Tuning a minibinder against the loops of a bacterial methyltransferase

The target is a methyltransferase, or possibly one domain of it, from a candidate division NC10 bacterium: MSTGGKVKVAFADPPYIGCANRYPEKKEVDQEGLINQMDKFYNCWALSCSSPSLKQLLAWCPSEVRVAAWVKPFCSFKPNVNPAYAWEAVIYCRPRKRDRSVPTVRDWVSASITLKKGLVGAKPPAFCFWLFELLGLEIGDTLEDLYPGTGVVTQCWESYQDRLRIQQGVIL

The starting binder has 71 residues: QKLNPTMQRELERYQQMGKQMVEDVMEEMKEHIEELAEEGTDDEDEIEYAEQLQLLLALLQEYYKEKFLNQ

The predicted pose of the binder on its target:
Amino acid sequence: MSTGGKVKVAFADPPYIGCANRYPEKKEVDQEGLINQMDKFYNCWALSCSSPSLKQLLAWCPSEVRVAAWVKPFCSFKPNVNPAYAWEAVIYCRPRKRDRSVPTVRDWVSASITLKKGLVGAKPPAFCFWLFELLGLEIGDTLEDLYPGTGVVTQCWESYQDRLRIQQGVIL
Amino acid sequence: QKLNPTMQRELERYQQMGKQMVEDVMEEMKEHIEELAEEGTDDEDEIEYAEQLQLLLALLQEYYKEKFLNQ
């Protein structure tokens, strides 16, 4: 484990496997390459994906990964898709080990999708804050959002750090 | 009209949620209903789904008013 130093972390939320027709280039992302690159160049990483793609994605992952879940309070339940898709997966690798005194974090979060105009498809802030806790991020860590879209993850990361600074500074 | 069993189970589930989460669900449901109306369909099952979803939203809105606004 790190000697209390800062860690380099990647988050990737690429277009999901099989969803090429939903974005302008209509090309599948090289997800195997993405995984290899994150694992080589980052101390810790996380990858958002759909449940049908887990088998293939996990086959490309190192053995120590775990799967966490983003569960949606509301989902589509049209009759032609049954069971409904009500959650999305997060594969994550090498989250920070934490002292016994640190409150335990669950490996799932319940959060509604983002509906704000211009931000459709972005991860909701509650997902982002949970993700930072899941991975054990601390002030000064580097988080790189490899598929930033609207930039909400980076915005939330800055807000999260500011909140922690206030808590540490005010208390002291 | 009457909610089908799927929608009745969803209504009961939402009624176990807190105020903010119910608000979020209602907003998502409204957006979903609008998307369905824009797509259009002649599939009977999808037409029923859209009608049932509208009824579900109406009942959830009534529940919300009675539970959280009529204090």

The site lies in the target's loops. One stretch presents P73, F74, S76, F77, K78 and P79, and another presents S112, I113 and L115. The binder's second helix runs across both, while its first and third helices meet the first stretch. Every structure and effect here comes from computer prediction, and none has been confirmed by experiment.

Each mutant is built on the running best, initially the starting binder, and compared with it. Substitutions are always in the binder.

Y14F/L53F is predicted to be strongly unfavorable for binding. Y14, in the first helix, only grazes the target's P73, F74 and F77, while L53, in the third, rests against F74 and F77. The mutant cannot be placed reliably on the target. A rigid ring may fit poorly where leucine sits, but the loss of the tyrosine hydroxyl could matter too.

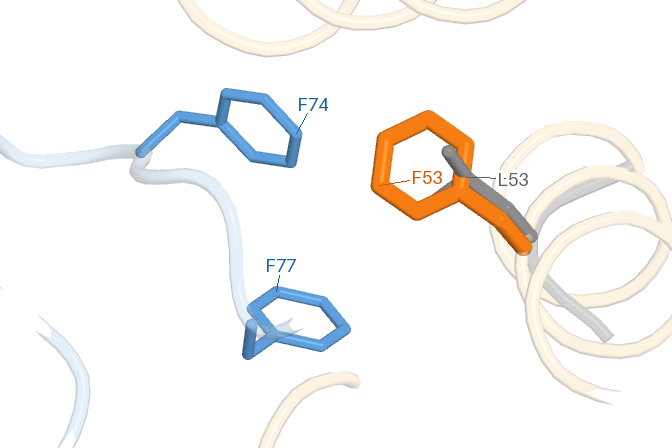
L53F laid onto the earlier pose near target F74 and F77, with the old side chain in gray, the new one in orange and target residues in blue. Only one of the repeated predictions is pictured each time, with dashes for its possible hydrogen bonds; only those that persist from model to model count as bonds in the text.

After E27W/E31F, the binder is expected to show a large loss in affinity. Both second-helix glutamates lie against the target's L115, as do the aromatic rings replacing them. Elsewhere, the binder's M7 and L53 lose touch with target F77. Rings seem natural partners for a leucine, and the contacts alone do not explain so large a drop.

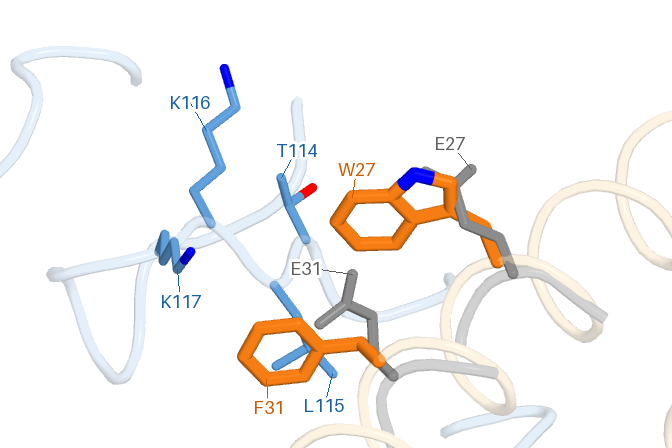
E27W and E31F with target T114, L115, K116 and K117.

For Y14W/V25A/E28R, the predicted call is much worse. V25, in the second helix, covers the target's P73 and F74. Nearby E28 lies across F74, I113 and L115 and hydrogen bonds to S112. The mutant shrinks the valine, reverses the glutamate's charge and enlarges the peripheral Y14. It has no dependable binding mode, and any of these changes could be responsible.

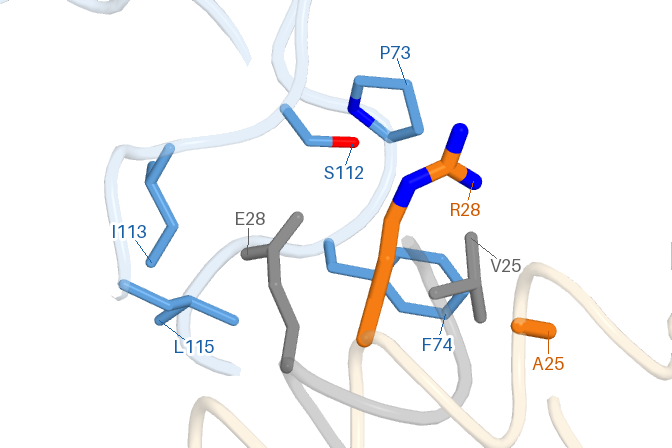
V25A and E28R with target P73, F74, S112, I113 and L115.

R13H/E31K/D45N is computed to be highly unfavorable for binding. R13 reaches from the first helix to hydrogen bond with the target backbone at P73, E31 contacts L115, and D45, in the third helix, just brushes P79. The mutant's placement is uncertain. Histidine lacks arginine's reach, and the other substitutions remove negative charge that may suit a site bearing a lysine.

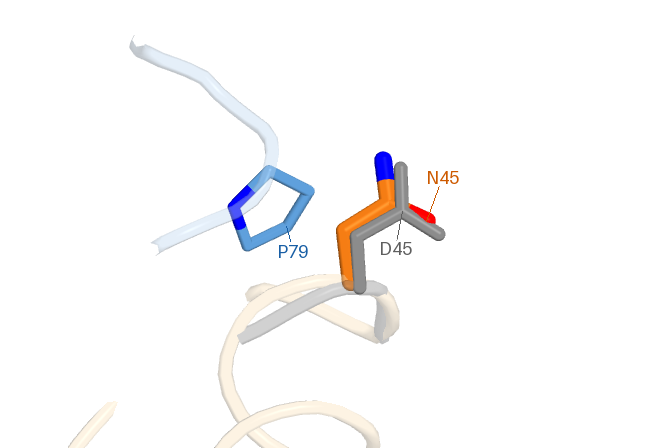
D45N laid onto the earlier pose near target P79.

After D24R/E27D/H32W, predicted affinity falls far below that of the running best. These second-helix residues touch the target's S112, L115 and F74, respectively. No convincing complex emerges. Arginine and tryptophan need more room than the residues they replace, while aspartate offers L115 less carbon surface than glutamate does.

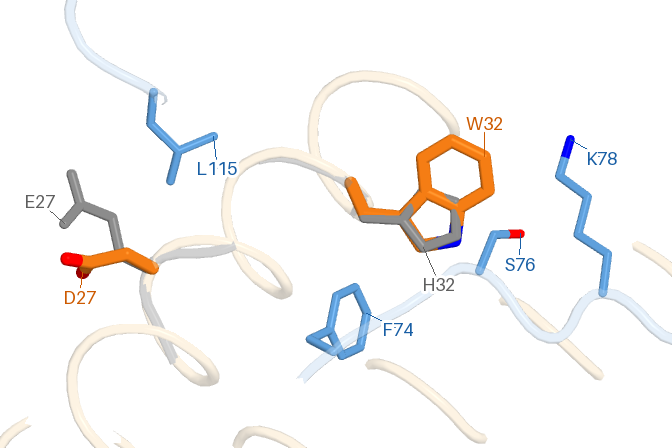
E27D and H32W laid onto the earlier pose near target F74, S76, K78 and L115.

The prediction for E28R/M29I/D45K is much worse. Arginine again replaces the glutamate spanning both target stretches, a branched isoleucine replaces the flexible methionine against target F74, and the aspartate near P79 becomes lysine. The mutant finds no reliable position. Its two charge reversals are plausible causes, though a poorer fit at F74 is also possible.

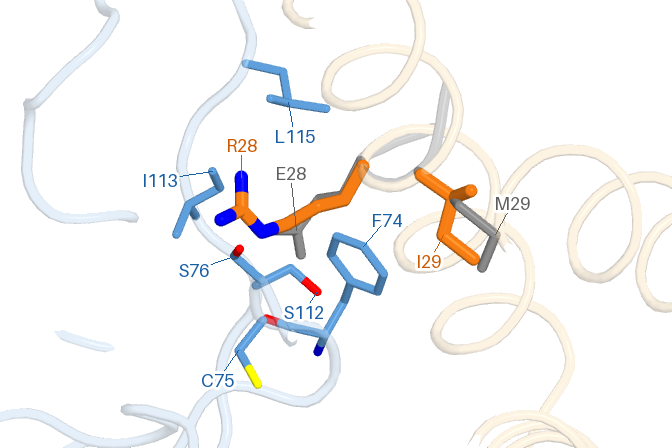
E28R and M29I laid onto the earlier pose near target F74, C75, S76, S112, I113 and L115.

D24Y/Y49V is expected to be very unfavorable for binding. Y49, in the third helix, lies along the target's F77, K78 and P79 and hydrogen bonds to the F77 backbone. Valine has neither that reach nor a hydroxyl, which may be why the mutant cannot be docked with confidence. The bulky tyrosine replacing D24 beside target S112 could also contribute.

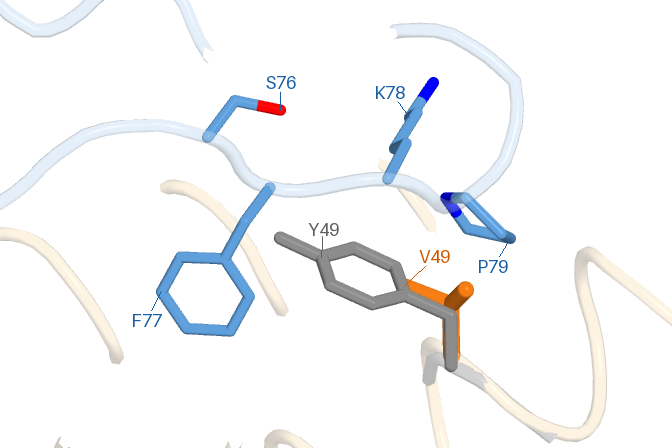
Y49V laid onto the earlier pose near target S76, F77, K78 and P79.

After E28R/E39D, the binder shows a steep modelled loss in affinity. E39, in the second helix, forms a salt bridge with the target's K78, and aspartate keeps the charge on a shorter arm. Again there is no trustworthy complex. E28R has now fared badly with three different sets of companions, making it a likely culprit, although it is never tested alone.

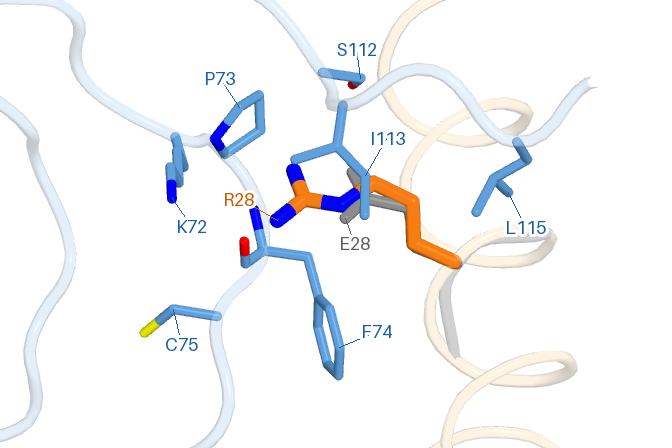
E28R laid onto the earlier pose near target K72, P73, F74, C75, S112, I113 and L115.

For Y14T/D24G, the computed call is far worse. The mutant removes the ring near the target's P73, F74 and F77, along with the side chain touching S112, and its placement is unresolved. Glycine and threonine are both poor helix formers, so the trouble may lie partly in the binder's own shape.

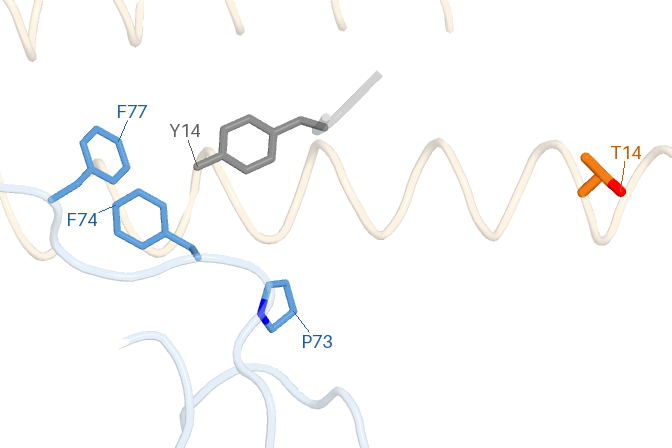
Y14T laid onto the earlier pose near target P73, F74 and F77.

E10H/H32F is predicted to be sharply unfavorable for binding. E10, in the first helix, leans on the target's F77, and H32 on F74. Although the new side chains could in principle stack with those phenylalanines, no credible binding mode appears. The old contacts offer no clear reason.

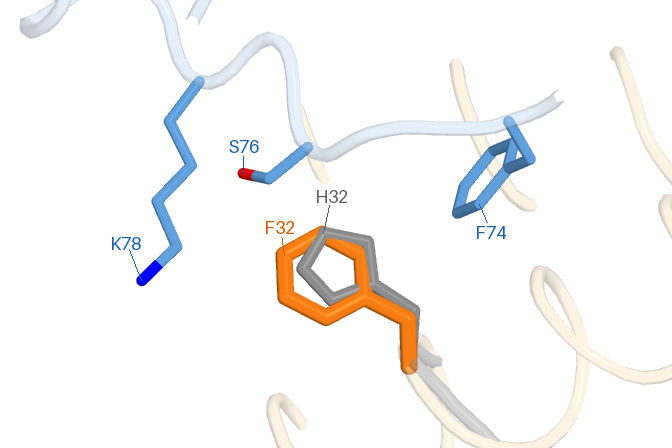
H32F laid onto the earlier pose near target F74, S76 and K78.

After M21Q/L36M, the binder is expected to show a loss in affinity relative to the running best. In the second helix, M21 rests on the target's P73, whereas Q21 leaves it and only skims S110. M36 makes firmer contact with target K78 than L36 does. A reasonable inference is that covering the proline's nonpolar ring is worth more than added contact with the lysine.

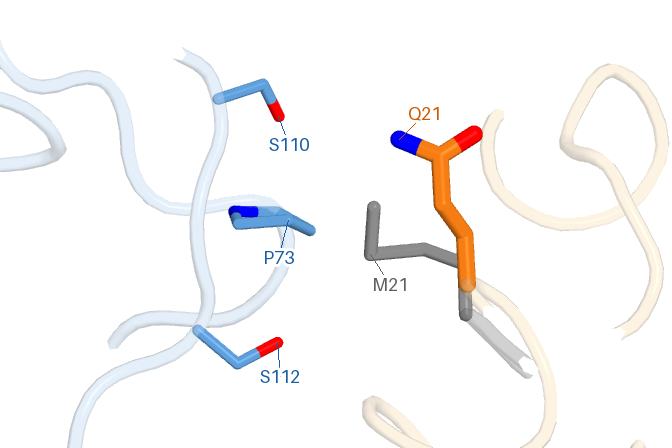
M21Q with target P73, S110 and S112.

For E31H/H32E/E46D, the predicted call is better. H31 keeps the contact with the target's L115. E32 still touches F74, as histidine did, but also reaches S76 and hydrogen bonds to it. In the third helix, D46 grazes K78, where E46 had no steady contact.

The new bond is an appealing explanation, since a carboxylate is a good partner for serine, but no substitution is isolated. The gain comes even though the binder's M7 and L53 lose target F77 and Y49 loses P79, so those contacts appear dispensable. This mutant becomes the running best, and all three substitutions carry forward.

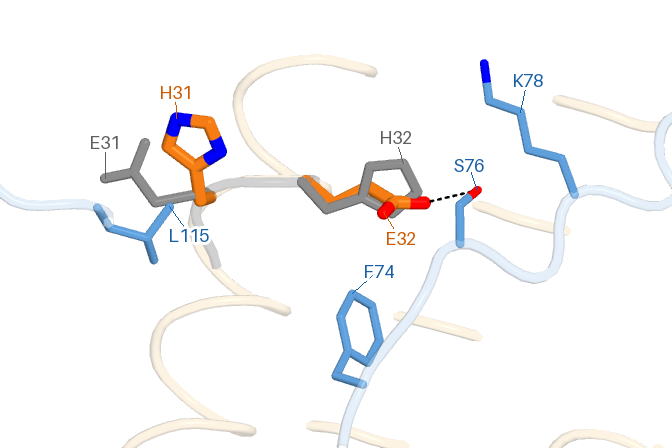
E31H and H32E with target F74, S76, K78 and L115.

E28F/L36Q is computed to be strongly unfavorable for binding. F28 keeps the target's F74, I113 and L115 and adds C75, but cannot hydrogen bond to S112. Q36, like L36, hardly reaches K78. Elsewhere, the binder's Y14 and D24 pick up F74 and Y49 regains P79, while M17 and V25 lose P73 and M29 loses F74. The ring may be shifting the binder away from a better fit around P73 and F74.

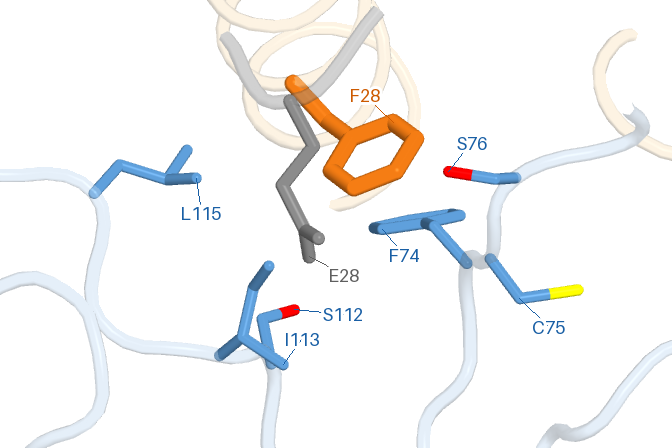
E28F with target F74, C75, S76, S112, I113 and L115.

After M17Y/M21T, the binder shows a predicted gain in affinity over the running best. Position 17 sits in the loop between the first two helices. Tyrosine keeps methionine's contact with the target's P73 and adds a hydrogen bond to its backbone. T21 stays on P73 too, unlike the earlier glutamine, perhaps because its methyl group suits the proline ring. Meanwhile, the hydrogen bond to target S112 passes from the binder's E28 to D24. The credit belongs to the pair, and both substitutions join the running best.

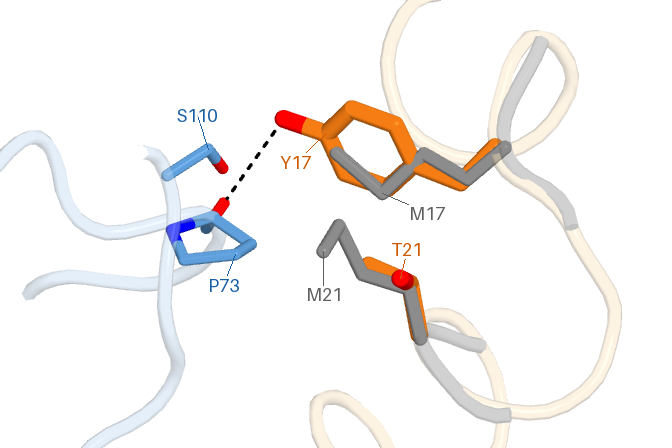
M17Y and M21T with target P73 and S110.

The modelled call on T6F/E10I is much worse. In the first helix, T6 is at the fringe of the target's F77 and E10 lies against it. Making both hydrophobic leaves the complex poorly defined. As with E10H, losing the glutamate may be costly, but the contacts do not settle this.

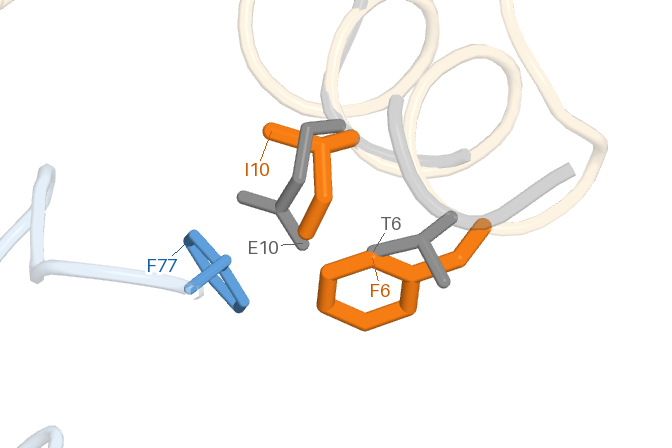
T6F and E10I laid onto the earlier pose near target F77.

E32D/E39R/Y49I is expected to be highly unfavorable for binding. It shortens the side chain bonded to the target's S76, puts a positive charge near K78, which E39 now only brushes, and removes the tyrosine that bonds to F77 and lies along K78 and P79. The mutant cannot be positioned reliably. Together with Y49V, this suggests that a branched aliphatic residue is a poor stand-in for that tyrosine.

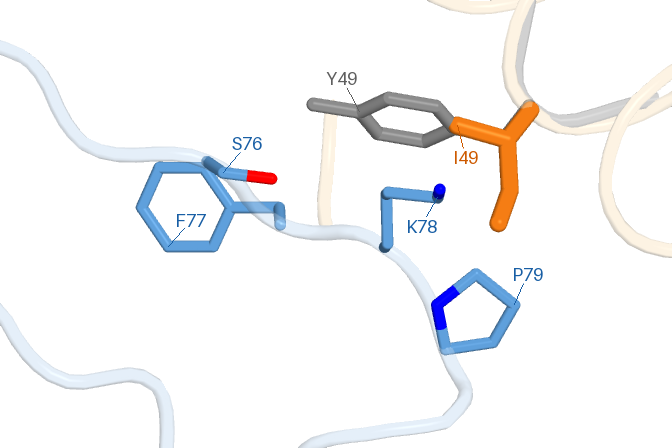
Y49I laid onto the earlier pose near target S76, F77, K78 and P79.

After D24N/E28L/M29N, the binder shows a large predicted loss in affinity. D24 hydrogen bonds to the target's S112, E28 spans F74, I113 and L115, and M29 covers F74. The mutant strips the charge from the first two and makes the third short and polar, leaving no well-supported complex. Glutamate may suit position 28 by offering a carbon stem for contact and a charged tip for water.

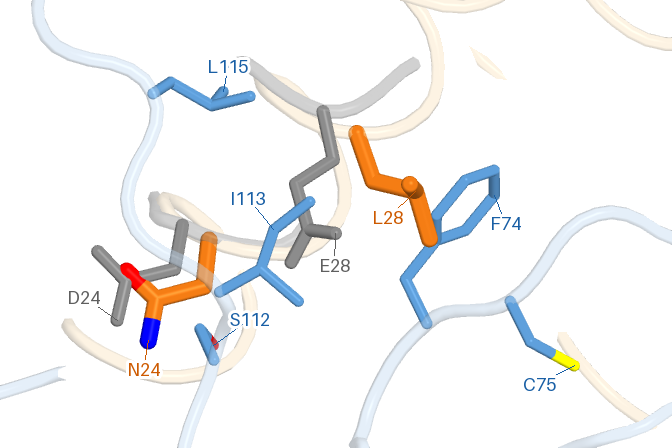
D24N and E28L laid onto the earlier pose near target F74, C75, S112, I113 and L115.

The best design overall carries M17Y/M21T/E31H/H32E/E46D. Its interface is confidently modelled, and it is predicted to bind better than the starting binder: QKLNPTMQRELERYQQYGKQTVEDVMEEMKHEIEELAEEGTDDEDDIEYAEQLQLLLALLQEYYKEKFLNQ

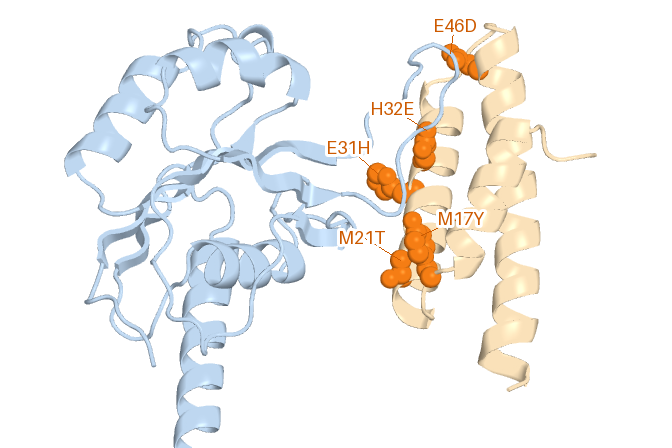
The final complex, with the target in pale blue, the binder in pale orange and the side chains that differ from the start as orange spheres.

The predictions favor a binder that keeps the target's P73 and F74 covered with nonpolar surface: Y17, T21 and V25 on the proline, and V25, M29, L53 and the stem of E28 on the phenylalanine. Around these, they favor side chains that can hydrogen bond to the loops, with tyrosines at 17 and 49 reaching the backbone at P73 and F77, and acids at 24 and 32 meeting S112 and S76. The binder's E10 rests on target F77, while E27, E28 and H31 cover L115.

The predictions disfavor mutants that replace E28 with arginine, phenylalanine or leucine, trade Y49 for valine or isoleucine, or substitute Y14, D24 or E10. Every substitution comes in a combination, so these are patterns, with individual effects unresolved. Despite the site's many hydrophobic residues, mutants with new rings at 27, 28, 32 or 53 all fare poorly. The modelled gains come from designs that largely preserve the existing fit and add a hydrogen bond to a loop.